# Redesigning a minibinder against a NifU domain protein

The target is a bacterial NIF system FeS cluster assembly NifU C-terminal domain-containing protein.

Target sequence: MEEQSEQVQEVLSKLRPFLLRDGGDVELVDVEDGIVRLRLMGACGNCPSSTITLKAGIERALMAEVPGVTEIEQVF

Starting binder: NPNLFFNMSEEDAEEIADRAVELFLESDSKEEGFERLLDFFTEVFGSPVAALAFVLIFRRNPDNPREAREDVKEAARELARQ

Predicted starting complex, target first:
């Protein structure tokens, strides 16, 4: 639903300034069946251990703010 | 208790920062440390968005978590002012 996708974009917009400061960024790929597909870019996508924690943090933020989100998937 | 962020004292911000540094230093790995911080800051601030922002402060210099202490204090006071 386009409204859910807009809600996801709003949450990501709140996080992007912090990601940009870390030398990274995030792009929404799509939202389908409660699954949000994201692309982590730059430094955020290059270190596996820090990517795992970043993914978990983004997932918690989206699940808390956007009704119907159940998980996120990283797209490469 | 600390759920009223607009009245956060210097002492409250210092306690939050000290506790966060302790949690990170006690962890067996950086990954575990970041997970503990995410949980801690989510509980303290009641917002997963804010919590992630605070975790990112530690992420900038994970080999020297004590250096994040002052930045965490300032961020907590700034959040309380908004």
């Amino acid at each position: 639903m386009e409204e859910q996708s807009e809600q996801v974009q709003e949450v990501l917009s709140k996080l992007r300034p912090f990601l940009l400061r870390d030398g990274g960024d995030v792009e929404l790929v799509d939202v389908e069946d409660g699954i949000v597909r994201l692309r982590l870019m730059g430094a955020c996508g290059n270190c596996p251990s820090s990517t795992i924690t970043l993914k978990a943090g983004i997932e918690r933020a989206l699940m808390a703010e956007v009704p119907g989100v159940t998980e996120i998937e990283q797209v490469f | 208790n600390p759920n009223l962020f607009f009245n956060m004292s210097e002492e409250d911000a210092e306690e939050i920062a000290d506790r966060a540094v302790e949690l990170f230093l006690e962890s067996d790995s950086k990954e575990e440390g970041f997970e503990r911080l995410l949980d801690f800051f989510t509980e303290v601030f009641g917002s997963p968005v804010a919590a992630l922002a605070f975790v990112l402060i530690f992420r900038r210099n994970p080999d020297n978590p004590r250096e994040a202490r002052e930045d965490v204090k300032e961020a907590a006071r700034e959040l309380a002012r908004q």

All structures and binding outcomes here are computed predictions, with no experimental measurements behind them.

## Round 1: V49E and L52E

Q: On binder helix 3, V49 touches target K14, A61 and E65, while L52 nestles against target L15, L54, G57 and I58. What if both become glutamate?

A: Predicted affinity falls, and the binder cannot be placed reliably. Burying charge against a largely nonpolar surface is the likely problem. The starting design remains the template, our running best.

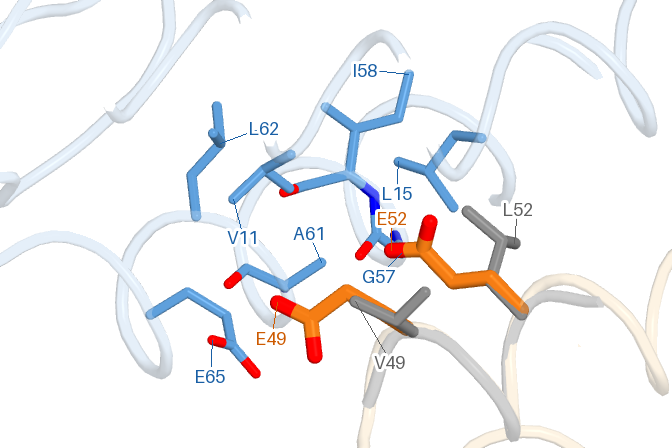
V49E and L52E overlaid on the earlier pose near target L15, I58 and E65, with old side chains gray, new ones orange and target residues blue. Each close-up shows one of several predicted models, with close polar atoms joined by dashes; some don't hold up in repeat predictions, and the text doesn't count them.

## Round 2: D28G

Q: Binder D28 sits in a loop with no lasting target contact. What does a flexible glycine do there?

A: Computed binding holds about level. Glycine also stays clear of the target, and the template stands.

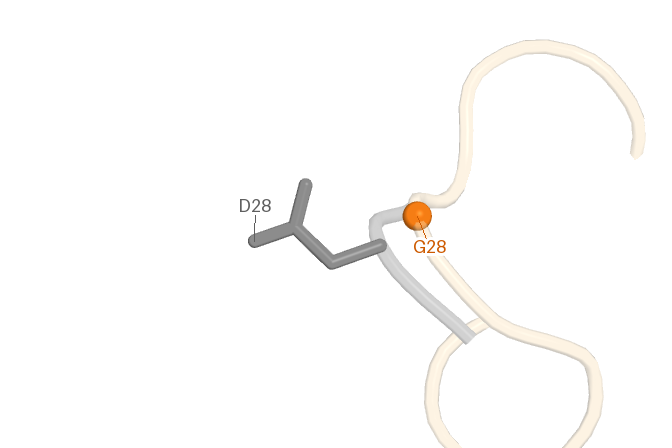
D28G, with no target residue close enough to draw.

## Round 3: E31D

Q: On binder helix 2, E31 grazes target S49 and T53. Does shortening it to aspartate matter?

A: Predicted affinity hardly moves, so E31 stays. Aspartate rests against target S49 and preserves the charge, which may make the two nearly interchangeable.

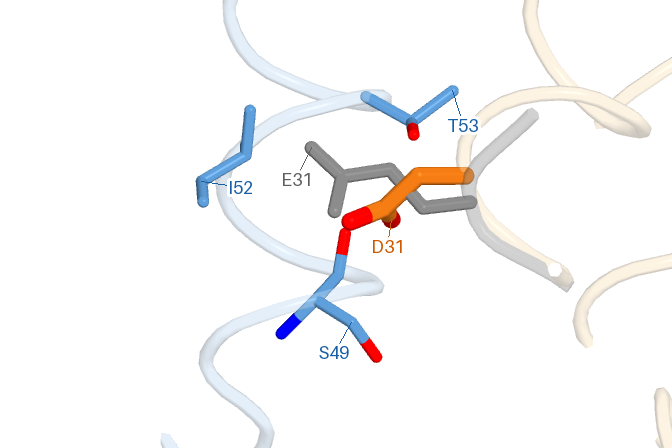
E31D beside target S49, I52 and T53.

## Round 4: L52A

Q: Binder L52 lies among target L15, L54, G57 and I58. What happens when it shrinks to alanine?

A: The substitution is expected to hurt and is dropped. No dependable pose emerges, probably because a methyl group cannot fill the hydrophobic space that leucine occupies.

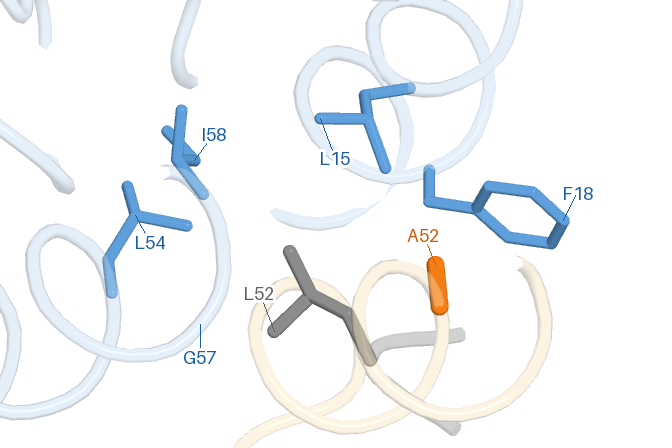
L52A among target L15, L54, G57 and I58.

## Round 5: V49L and L56K

Q: Binder V49 meets target K14, A61 and E65, and binder L56 covers target F18 and L19. How do a larger leucine at 49 and a charged lysine at 56 fare?

A: Computed binding goes down and the pose becomes uncertain. Crowding at 49 or lost hydrophobic contact at 56 could be responsible. Neither substitution is kept.

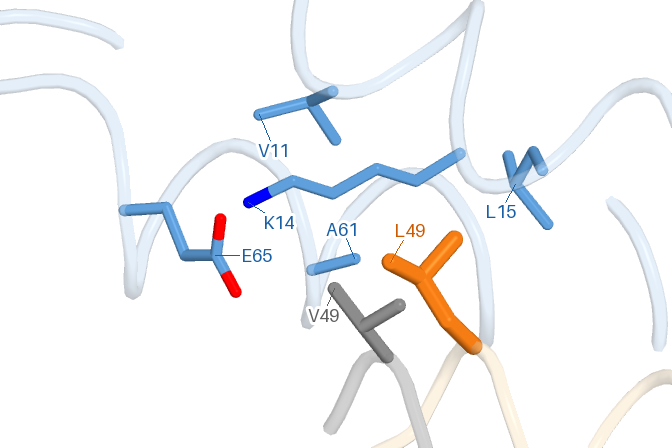
V49L near target K14, A61 and E65.

## Round 6: E35M

Q: E35, on binder helix 2, only brushes target T53. What about methionine?

A: Predicted affinity rises, and M35 joins the template. It lies against target T53 and A56, whose methyl groups probably suit a flexible nonpolar chain better than a carboxylate.

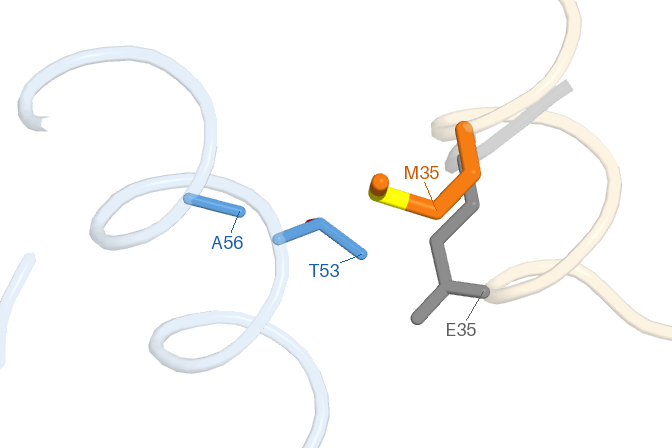
E35M beside target T53 and A56.

## Round 7: R60A

Q: The binder's R60, on helix 3, leans against target R21, another positive residue. What follows from trimming it to alanine?

A: Computed binding goes up sharply, giving a new template. A60 just skims target D22, and binder I57 now reaches target F18. Relief of charge repulsion is the likely reason, perhaps letting the helix settle closer.

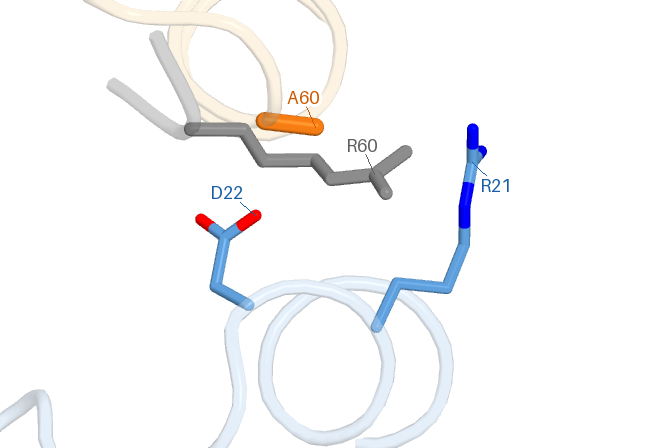
Binder R60A near target R21 and D22.

## Round 8: L4A and E31D

Q: Binder loop residue L4 has no consistent target partner, while E31 rests on target S49. What if both are shortened?

A: The pair is computed to be unfavorable and is discarded. D31 adds a hydrogen bond to target S49 and A4 remains unengaged, so the contacts do not explain the loss.

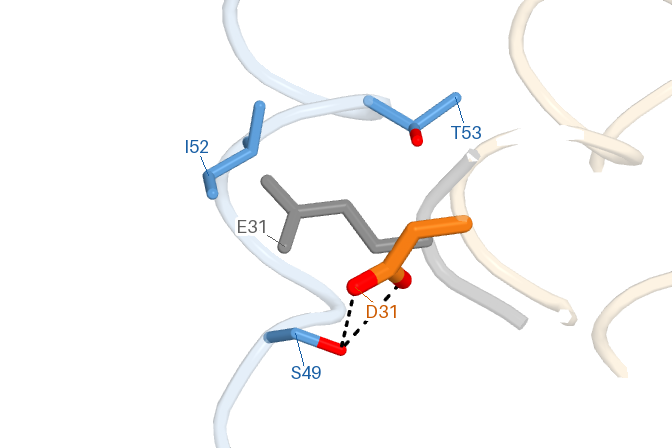
E31D with target S49, I52 and T53.

## Round 9: E31D

Q: Binder E31 still rests on target S49. How does aspartate alone do in this template?

A: Predicted affinity is essentially unchanged, and the template stays. D31 grazes target S49 and T53. Binder E74 pairs with target R21, and binder E78 and L79 reach target F18, without net benefit. This suggests L4A contributed to the previous loss.

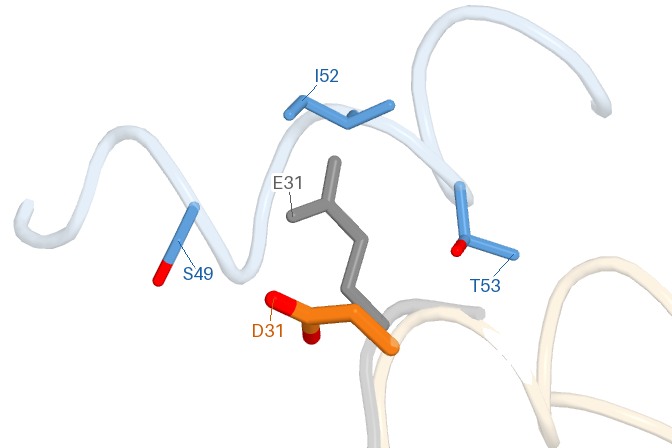
E31D next to target S49, I52 and T53.

## Round 10: D28G and K73V

Q: Neither the binder's loop residue D28 nor K73 on helix 4 steadily touches the target. What do glycine and valine do together?

A: They are expected to help, and both enter the template. Neither gains a target contact, leaving the improvement unexplained. D28G was neutral in an earlier template, but K73V has not been tested alone.

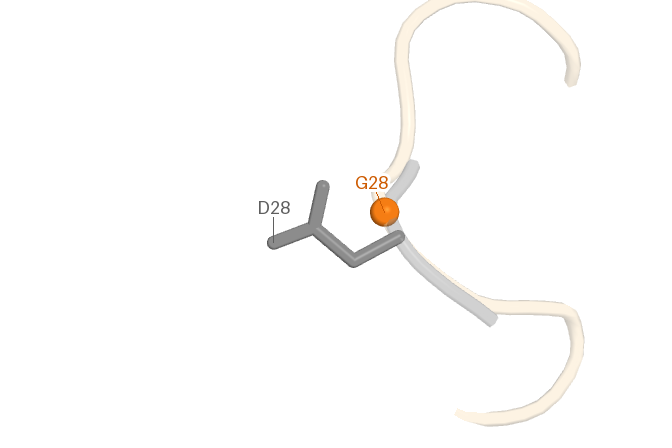
D28G, with no target residue within drawing range.

## Round 11: A53Q

Q: On binder helix 3, little A53 sits against target F18. What does a longer, polar glutamine do?

A: Predicted affinity falls steeply, so the template keeps alanine. Q53 touches target F18 and hydrogen-bonds to the backbone of target K14, but binder I57 loses F18. The extra bulk may disturb packing around that ring.

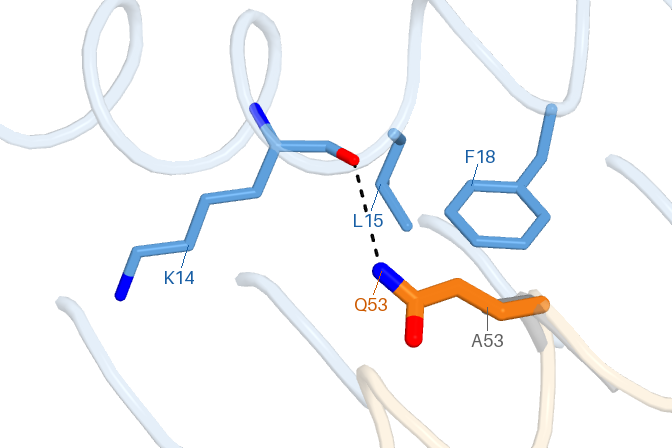
A53Q near target K14, L15 and F18.

## Round 12: A53Q and A75H

Q: Binder A53 touches target F18, while A75 on helix 4 has no regular partner. What if glutamine at 53 comes with histidine at 75?

A: Computed binding goes up, and both are carried forward. Q53 makes the same contacts as last round, and H75 settles against target F18. Binder L38 and L56 lose target A56 and D22, respectively. Histidine makes the difference when Q53 is present, plausibly by adding ring contact with F18. Its effect without Q53 is unknown.

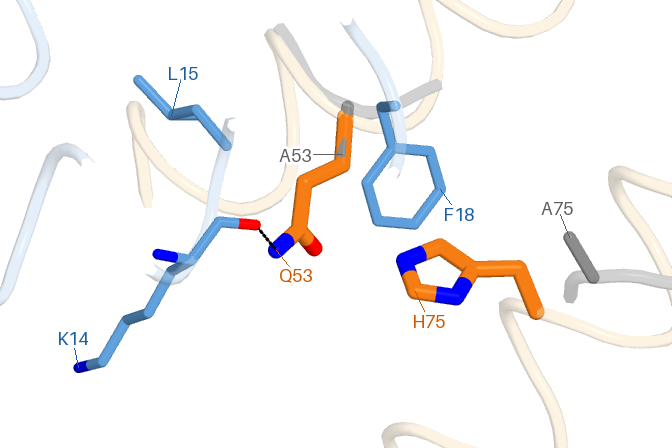
A53Q and A75H around target K14, L15 and F18.

## Round 13: P2N

Q: P2, in the binder's opening loop, has no stable target contact. Does asparagine change anything?

A: Computed binding stays about the same, and proline remains. N2 finds no partner either, although binder L38 regains target A56.

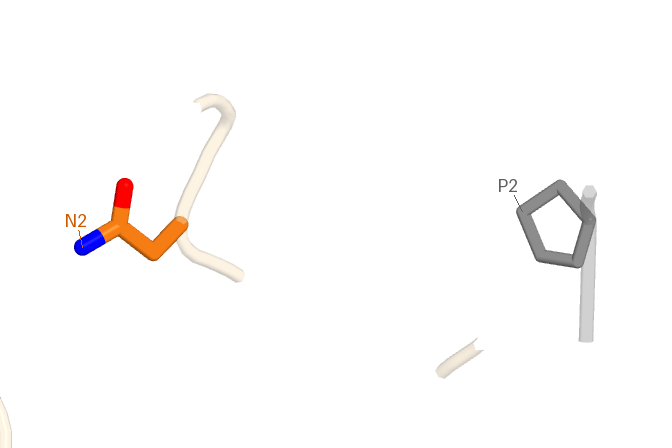
P2N with the old binder overlaid on the new pose and no target residue nearby.

## Round 14: L38D and L52T

Q: Binder L38, on helix 2, lies against target G57 and R60, and L52 against target L15, L54, G57 and I58. How do smaller, polar replacements fare?

A: They are computed to be unfavorable, and both leucines stay. D38 forms a salt bridge with target R60, while T52 touches target L15 and hydrogen-bonds to the G57 backbone. However, binder F34, M35 and D39 lose target T53, A56 and R60, respectively. The new polar bonds apparently cannot repay these losses and the leucines' packing.

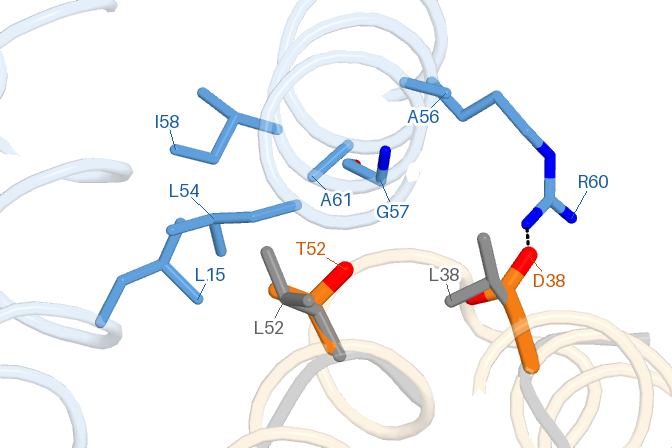
L38D and L52T near target L15, G57 and R60.

## Round 15: I16V and E70R

Q: Binder I16 on helix 1 and E70 on helix 4 lack persistent target contacts. What comes of trimming one and reversing the other's charge?

A: Predicted affinity is about level, and neither is adopted. Both remain off the interface, though binder L38 picks up target A56.

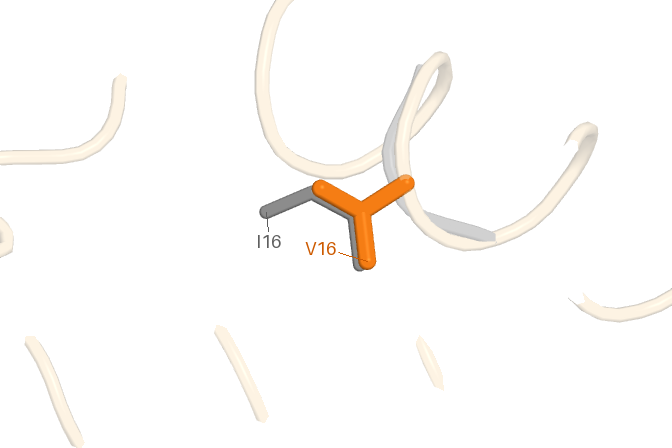
I16V, with no target residue near enough to show.

## Round 16: E70R

Q: Binder E70 has no steady target partner. What does arginine do on its own?

A: Computed binding again shows little change, so the template holds. Binder A60 now meets target R21, but R70 engages nothing on the target, probably explaining why its charge matters little.

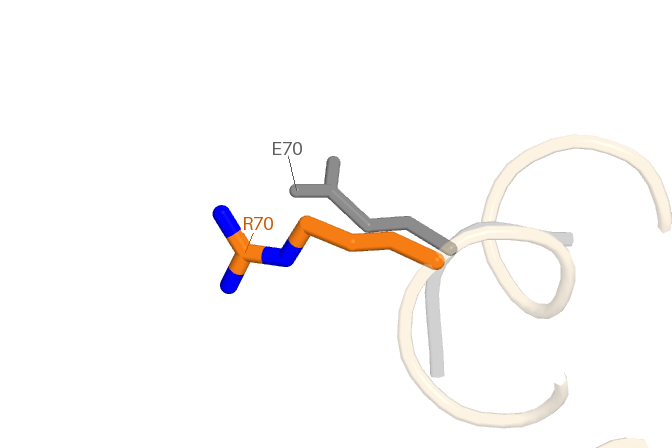
E70R, with no target residue in range.

## Round 17: D39R and Q53N

Q: Binder D39 forms a salt bridge with target R60, and Q53 contacts target F18 and the K14 backbone. What if 39 turns positive and 53 gets shorter?

A: The combination is expected to hurt and is set aside. R39 only brushes target R60, while N53 keeps glutamine's contacts and adds target L15. Binder T42 also gains a hydrogen bond to target R60. The broken salt bridge is a plausible cause, though neither substitution is isolated.

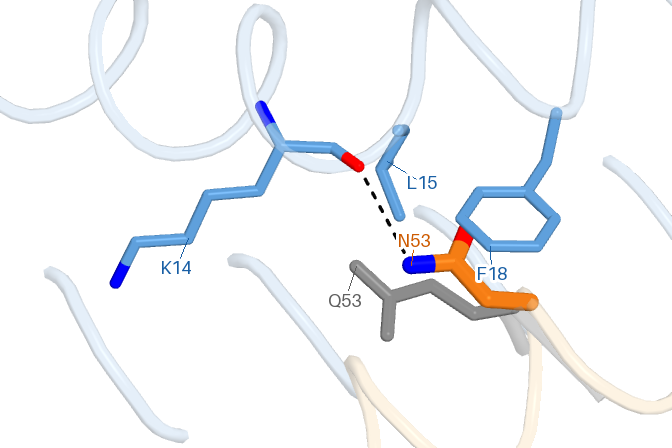
Q53N beside target K14, L15 and F18.

## Round 18: Q53W

Q: Binder Q53 touches target F18 and hydrogen-bonds to the K14 backbone. How does a large aromatic tryptophan compare?

A: Computed binding goes down a long way, and glutamine stays. W53 retains both interactions and other binder residues gain contacts, so the contacts offer no clear explanation. Strain from accommodating the ring is one possibility.

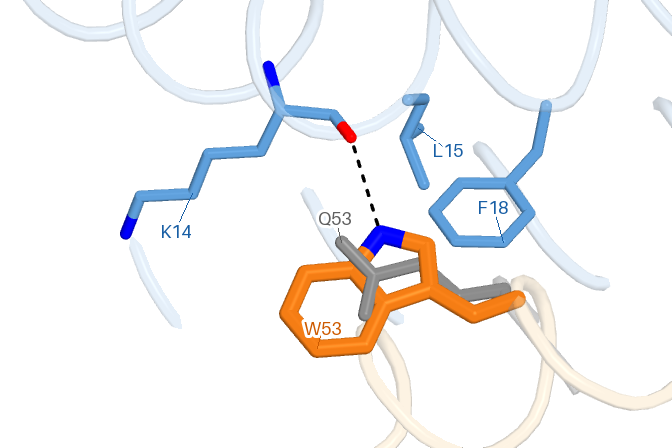
Q53W beside target K14, L15 and F18.

## What this target wants

The best design comes from round 12 and carries D28G, E35M, A53Q, R60A, K73V and A75H. Its predicted affinity is far above the starting binder's, and its interface is modelled with confidence.

Final binder: NPNLFFNMSEEDAEEIADRAVELFLESGSKEEGFMRLLDFFTEVFGSPVAALQFVLIFRANPDNPREAREDVVEHARELARQ

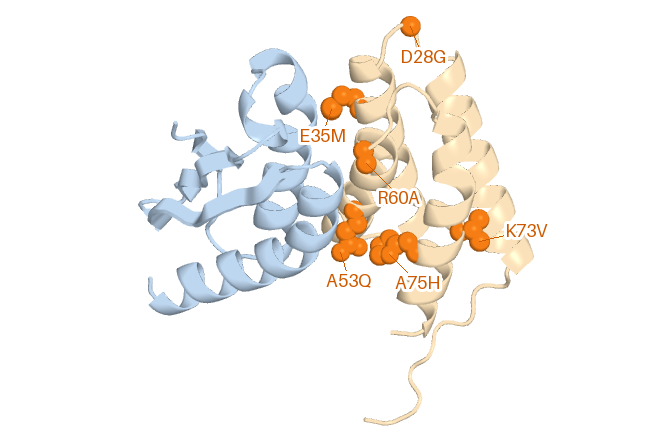
The final complex, with the target pale blue, the binder pale orange and substituted side chains as orange spheres.

The predictions favor a nonpolar center on binder helix 3: leucine at 52 against target L15, L54 and I58, V49 beside it, and L56 and I57 on target F18. Helix 2 extends this surface with F34, M35 and L38. Around it, complementary charges pair binder D39, R59 and D71 with target R60, D22 and R21, respectively.

They also favor a small, neutral residue at binder 60 over a positive one facing target R21. Binder 53 depends on context: glutamine is favorable together with H75 but unfavorable alone, and tryptophan is best avoided. Shrinking L52 is expected to hurt. So, on the less direct evidence of paired substitutions, are putting charge into the nonpolar center and reversing the charge at binder 39.